Mutating a nanobody against an RNase H type-1 domain-containing protein

The target is an RNase H type-1 domain-containing protein from unclassified Candidatus Omnitrophota.

Target sequence: MKNKRVEIYIDGGSRGNPGPAGIGVVILDERGKKIKDIAKYIGETTNNIAEYNALLYGLEEALIIRADEILINMDSELVAKQLSGDYRVKDSNIKPLFERALNMLKSFKGFEIKHIKREKNKEADKLVNKAINLASLI

Starting nanobody, numbered sequentially along the chain: EVQLVESGGGLVQAGGSLRLFCAASGFTFSDYSMSWLRQAPGKRREWVALIMRGGNTLYADSVKDRFTISRDNAKNTVSLQMNSLKPEDTAIYFCARPRRPYSLTVFEDKLYWGQGTQVTVSS

The predicted pose of the binder on its target:
Amino acid sequence: MKNKRVEIYIDGGSRGNPGPAGIGVVILDERGKKIKDIAKYIGETTNNIAEYNALLYGLEEALIIRADEILINMDSELVAKQLSGDYRVKDSNIKPLFERALNMLKSFKGFEIKHIKREKNKEADKLVNKAINLASLI
Amino acid sequence: EVQLVESGGGLVQAGGSLRLFCAASGFTFSDYSMSWLRQAPGKRREWVALIMRGGNTLYADSVKDRFTISRDNAKNTVSLQMNSLKPEDTAIYFCARPRRPYSLTVFEDKLYWGQGTQVTVSS
Repeated sequence: MKNKRVEIYIDGGSRGNPGPAGIGVVILDERGKKIKDIAKYIGETTNNIAEYNALLYGLEEALIIRADEILINMDSELVAKQLSGDYRVKDSNIKPLFERALNMLKSFKGFEIKHIKREKNKEADKLVNKAINLASLI
Repeated sequence: EVQLVESGGGLVQAGGSLRLFCAASGFTFSDYSMSWLRQAPGKRREWVALIMRGGNTLYADSVKDRFTISRDNAKNTVSLQMNSLKPEDTAIYFCARPRRPYSLTVFEDKLYWGQGTQVTVSS
């Protein structure tokens, strides 16, 4: 059976640090066709917690659709460097999210985490804003 | 002149142990995550263990709790302790690093790897 690969774009952000926060996830198949997107309000939190939540939602969805291999794109330099081991994770609120993300990666037959420029992550960013804007209507 | 030289392979009975070593040269070793991959006859190359720059480790489910990856940045070495070996662990084992610093990848087309060392586990 051939490996199933997906490409995932994630973004998380808050308005204020902390402030109202959301996540955006875009999942593409190996041909670049969108399989799914996710926009979700996650309450009041920090930018970094929002970014890690976006990563976890992306990883969980990849497991649900039974992807064998994943390529994850993010525009957060801090999170990308923490995941590559360049920066140590000491914050008690971030460390459990970081460890959960690493534990999920081991379930895949192949993975890559890639830091991309913000202008290449616009669809995920729009989903973040959509999630936060929708929540403000309540 | 990036070089990764694996050693420590050999023949061992099932249930036995081996320790593999990888000597690295030609690059700033501490800037890279390091990994071990393996290729059994007729199979795709698969990742088995990864160690990050800061020492965090990941293991494929097939080797979890049996294999331990470690690194020594002072000696530019990576090692793989393999315990409770099974015939299914028979493969050529490759030490690898990403082609670029600061990337986390186990995709073989994104890796630089050595010649490999043969591990044979007899039943």

Every structure and binding outcome here comes from prediction, and none from measurement.

Problem: F107W enlarges an aromatic side chain in the binder's CDR3 loop. How does this mutant compare with the start?

Solution: Computed binding goes down, so the start remains the running best. Phe107 lies against the target's Arg5, Glu69, Ile70, Gly110, Phe111 and Glu112, all in strands. Tryptophan reaches target Leu71 but loses the glutamates, suggesting that the larger ring fits this surface less well.

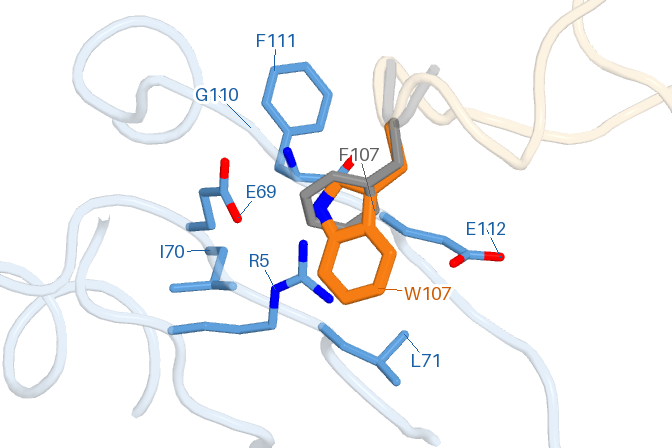
F107W, with the old side chain gray, the new one orange, and target residues including Arg5, Leu71 and Phe111 blue. In every panel, a dashed line is a polar contact in that particular model; the discussion ignores those that don't recur across predictions.

Problem: What happens when E108P puts proline into CDR3?

Solution: Predicted affinity is about the same, and the mutation is dropped. Neither glutamate nor proline keeps a lasting contact with the target, which may explain the tolerance.

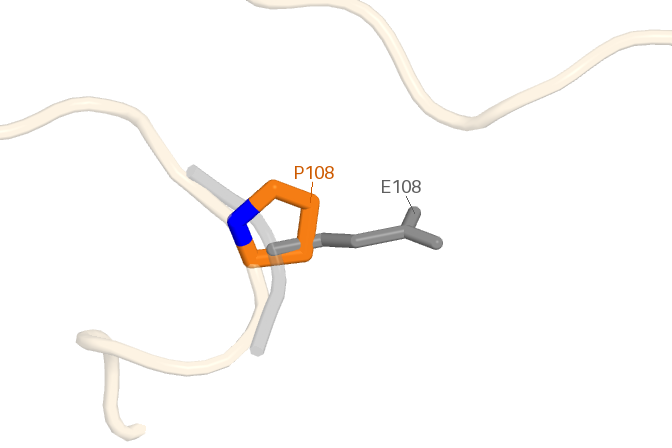
E108P, with no target residue near enough to draw.

Problem: F107E replaces the CDR3 phenylalanine with an acid. What follows?

Solution: It is a predicted loss, and Phe107 stays. Glutamate gives up the ring's packing and only grazes target Ser107 and Lys109. The binder shifts, gaining CDR2 hydrogen bonds while its Trp47 leaves target Phe111. A carboxylate probably sits poorly in a site flanked by the target's Glu69 and Glu112.

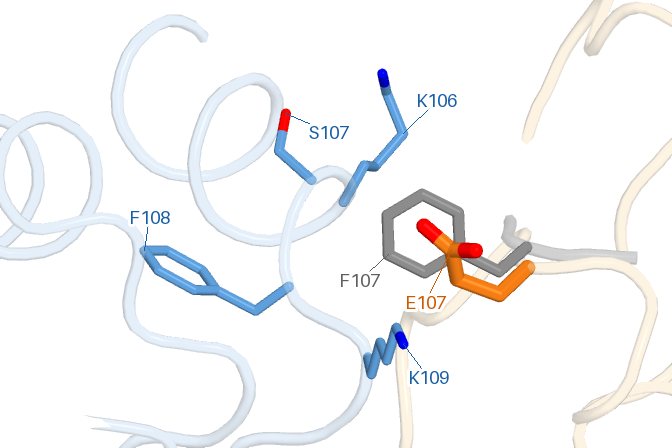
F107E near target Lys106, Ser107, Phe108 and Lys109, with the old binder overlaid on the mutant's pose.

Problem: L58F trades a CDR2 leucine for an aromatic residue. How does the mutant fare?

Solution: Computed binding hardly moves, and Leu58 is retained. Phenylalanine keeps leucine's contacts with target Leu102 and Phe111 and adds Lys106, which binder Trp47 releases. Either hydrophobic side chain seems able to cover this patch between helix and strand.

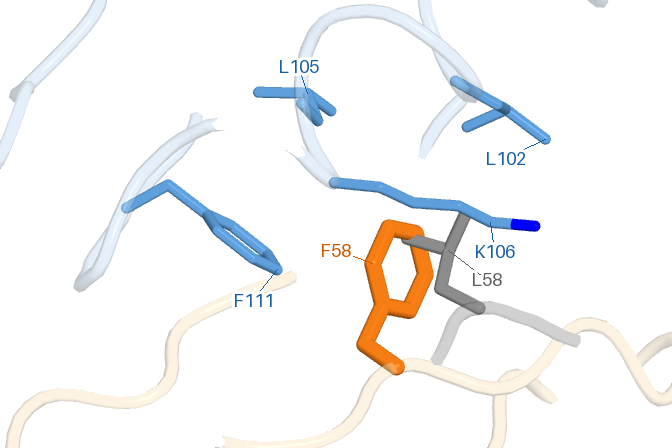
L58F beside target Leu102, Leu105, Lys106 and Phe111.

Problem: What does F107H, a smaller and more polar ring in CDR3, do?

Solution: It brings a large predicted loss and is discarded. The mutant cannot be placed reliably on the target, so no new contacts are available to explain the result. The site that phenylalanine occupies may need a nonpolar side chain.

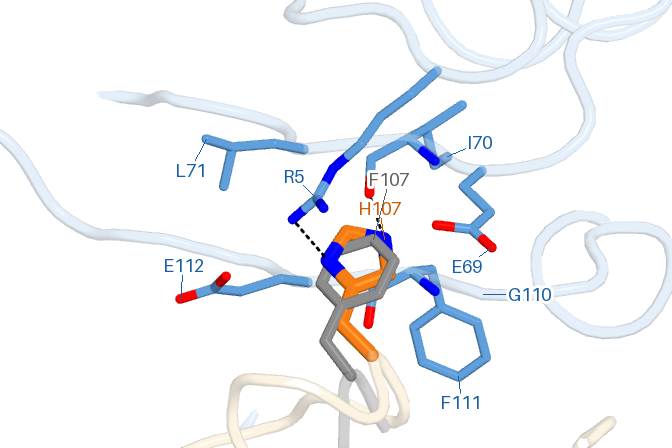
F107H with target residues including Arg5, Glu69 and Phe111.

Problem: F107I puts a branched aliphatic side chain at the same position. What is the effect?

Solution: The mutant is predicted to bind more tightly and becomes the running best. Isoleucine covers less of the target than phenylalanine, resting on Leu71, Gly110 and Phe111. Nearby, binder Thr105 gains a hydrogen bond to the target's Phe111 backbone, and binder Asp109 a salt bridge with target Arg5. A compact nonpolar residue may let the loop settle better than a ring or an acid does.

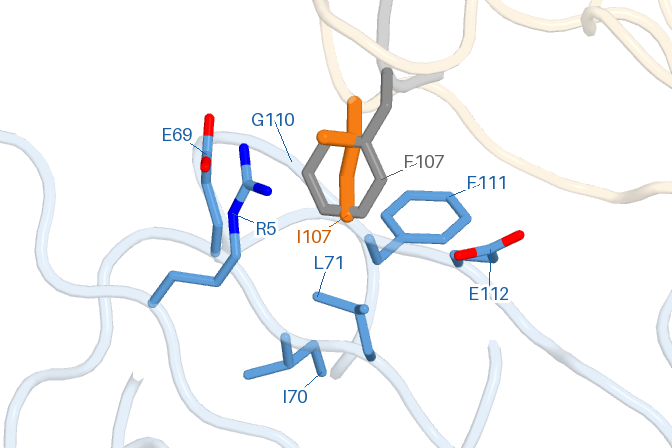
F107I with target residues including Leu71, Gly110 and Phe111.

Problem: With F107I carried forward, how does L58G, which removes a CDR2 side chain, fare?

Solution: Predicted affinity is lower, so leucine stays. In the running best it lies against target Leu102, Lys106 and Phe111, whereas glycine only brushes Lys106. Lost hydrophobic packing is the likely cause.

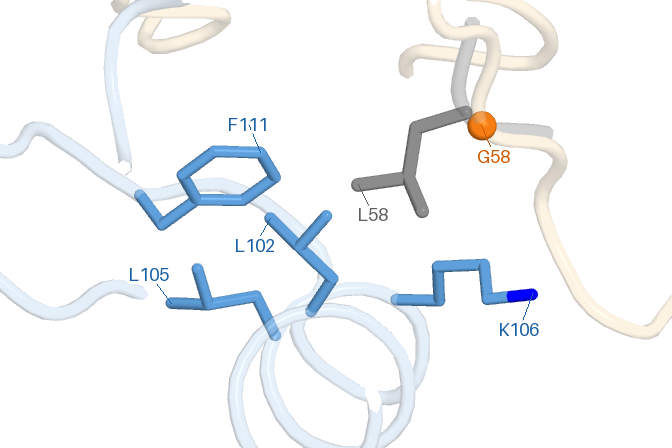
L58G beside target Leu102, Leu105, Lys106 and Phe111.

Problem: R99L exchanges a positive CDR3 residue for a hydrophobic one. What results?

Solution: Computed binding is essentially unchanged, and Arg99 remains. Neither residue engages the target consistently, so the chemistry here appears to matter little to the interface.

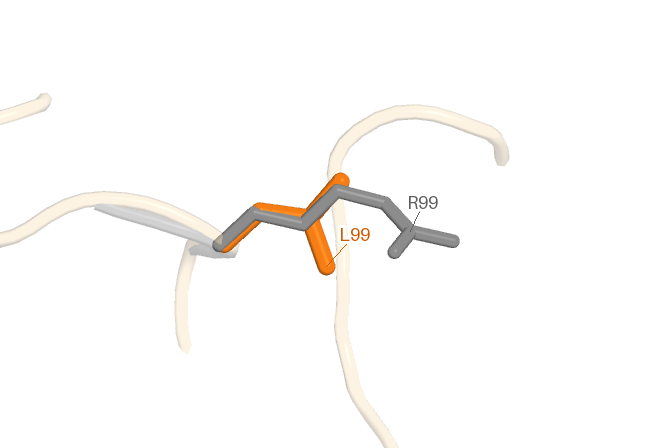
R99L, with no target residue close enough to show.

Problem: L104I moves the branch point of a CDR3 side chain. How does this mutant compare?

Solution: It is a predicted gain, and L104I joins the running best. Like leucine, isoleucine touches target Ser84 and makes a backbone hydrogen bond with Ile113, although its packing against Ile113 is gone. The new bonds appear in CDR2: binder Gly54 pairs with the backbone of target Ser84, and binder Asn56 with those of Gln82 and Leu83. The benefit may therefore be indirect, through better seating of that loop.

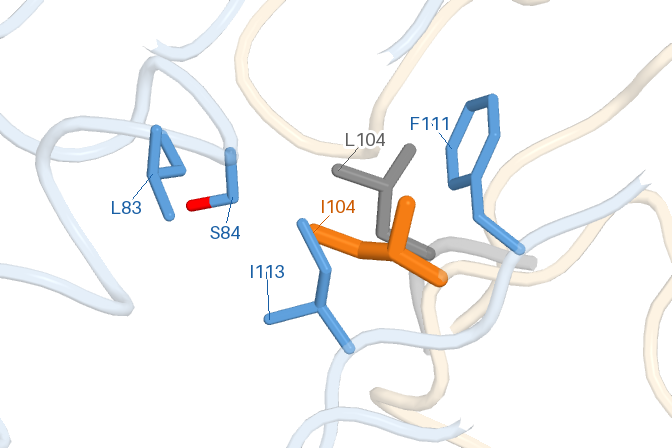
L104I among target Leu83, Ser84, Phe111 and Ile113.

Problem: What happens when G54Q adds a polar side chain to CDR2?

Solution: Computed binding goes down sharply, and Gly54 is kept. Glutamine rests against target Gly85, but the backbone bond to Ser84 disappears, as do binder Asn56's bonds to target Gln82 and Leu83. Glycine's small size or backbone freedom probably permits the close approach these bonds need.

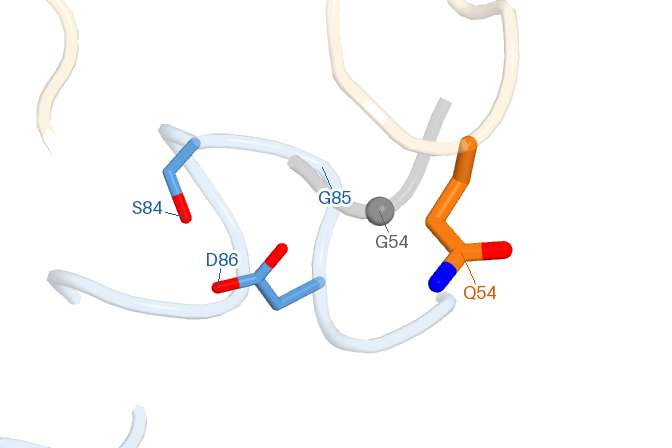
G54Q near target Ser84, Gly85 and Asp86.

Problem: R100A trims a CDR3 arginine to alanine. What is the outcome?

Solution: Predicted affinity stays about level, and the mutation is not adopted. Arg100 sits near the similarly charged target Lys114, while alanine makes no stable contact. Any repulsion relieved is apparently minor.

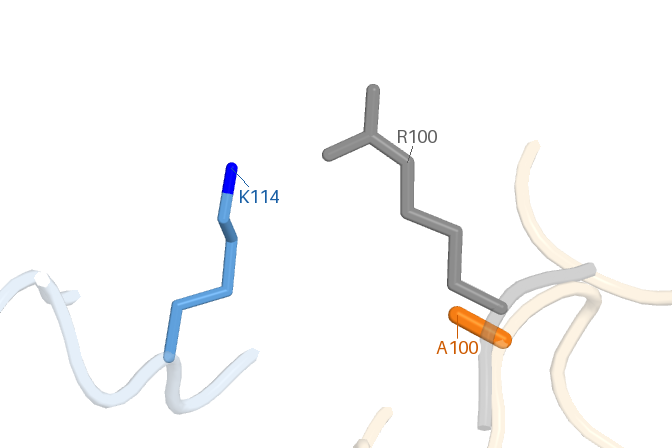
R100A near target Lys114.

Problem: S103V turns a small polar CDR3 residue into a branched nonpolar one. What follows?

Solution: Computed binding goes up, making this mutant the running best. Serine scarcely reaches target Glu112, whereas valine nestles against Glu112 and Lys114, plausibly using the nonpolar stems of these charged side chains. Binder Trp47 also gains a hydrogen bond to the target's Lys109 backbone, though binder Lys110 loses its salt bridge with target Glu112.

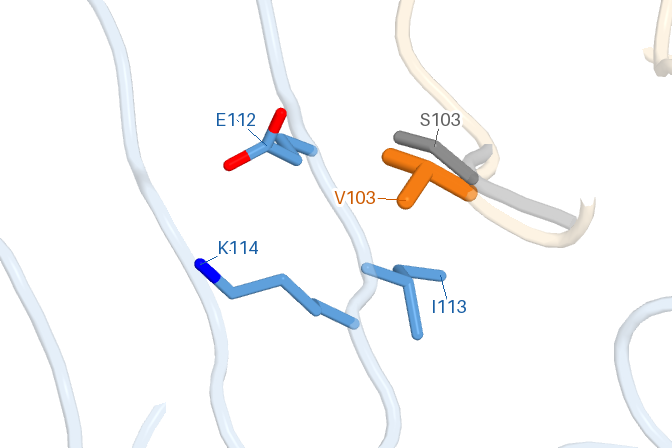
S103V beside target Glu112, Ile113 and Lys114.

Problem: How does shortening a CDR2 side chain with L50V affect the design?

Solution: The mutant is predicted to bind about as tightly, and Leu50 stays. Leucine presses on target Phe111, which valine only skims, and binder Trp47 loses its bond to target Lys109. Neither contact seems decisive.

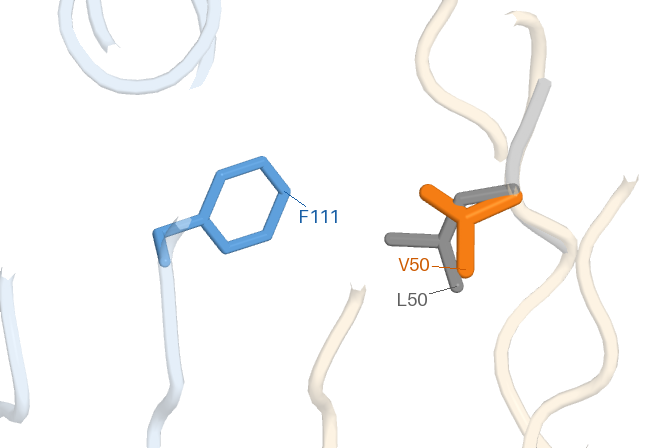
L50V next to target Phe111.

Problem: L58D places a short acidic side chain in CDR2. How does it fare?

Solution: Predicted affinity is far lower, and the mutation is rejected. Leucine now spans target Leu102, Leu105, Lys106 and Phe111, of which aspartate retains only Lys106. Since phenylalanine is tolerated and glycine is a predicted loss, this patch seems to favor hydrophobic bulk, with a charge perhaps adding a further cost.

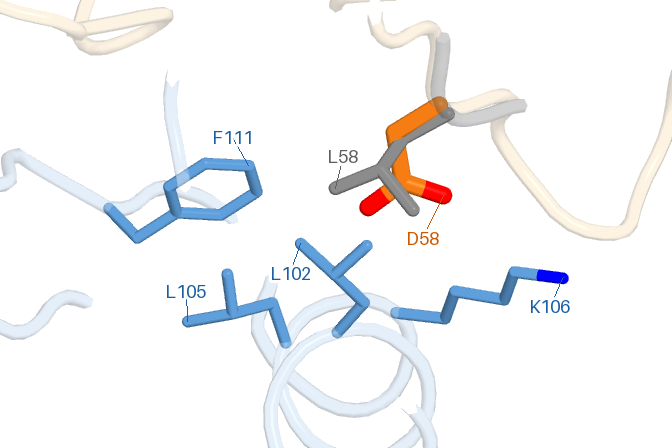
L58D beside target Leu102, Leu105, Lys106 and Phe111.

Problem: What results when D109W swaps a CDR3 acid for a large aromatic residue?

Solution: The mutant is predicted to bind more weakly, so Asp109 remains. Tryptophan leans on target Arg5 but cannot make aspartate's salt bridge with it, and binder Trp47 loses its bond to target Lys109. Binder Lys110 regains its salt bridge with target Glu112, apparently without making up the difference.

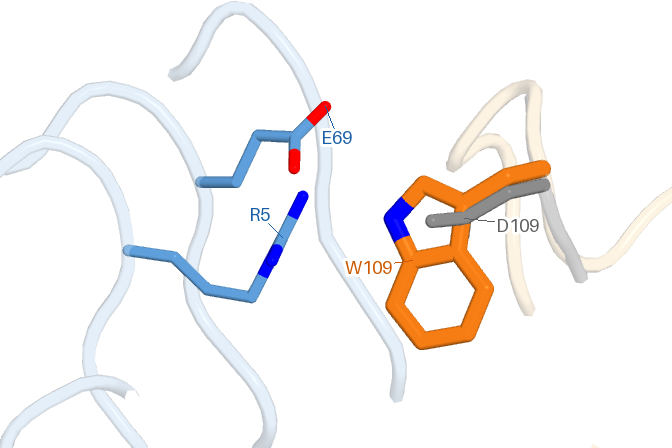
D109W near target Arg5 and Glu69.

The best design overall carries S103V+L104I+F107I. It is predicted to bind far more tightly than the start, and its interface is modelled with confidence.

Final sequence: EVQLVESGGGLVQAGGSLRLFCAASGFTFSDYSMSWLRQAPGKRREWVALIMRGGNTLYADSVKDRFTISRDNAKNTVSLQMNSLKPEDTAIYFCARPRRPYVITVIEDKLYWGQGTQVTVSS

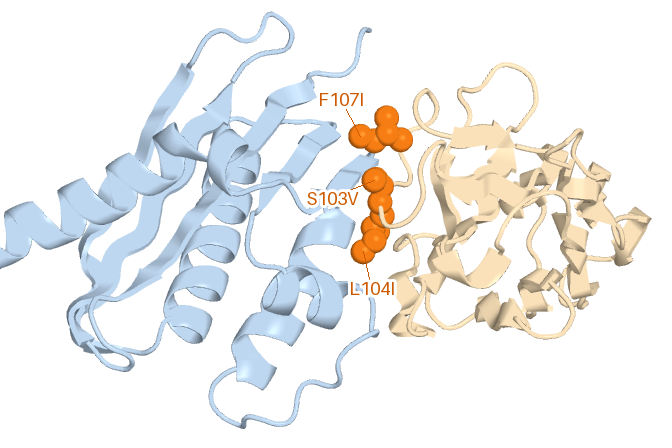
The final complex, with the target pale blue, the binder pale orange and the side chains of S103V+L104I+F107I as orange spheres.

The predictions favor a binder whose CDR3 runs along the target strand from Gly110 to Lys114, with binder Ile104, Thr105 and Val106 hydrogen bonding to its backbone. Compact, branched, nonpolar side chains do best of those tried at binder positions 103, 104 and 107, and an acid at 109 suits target Arg5. In CDR2, they favor glycine at 54, which with Asn56 bonds to the target backbone from Gln82 to Ser84, and leucine or phenylalanine at 58 to cover target Leu102 and Phe111.

They disfavor tryptophan, histidine or glutamate at binder position 107, glycine or aspartate at 58, glutamine at 54 and tryptophan at 109. The mutations tried at binder positions 50, 99, 100 and 108 make little predicted difference.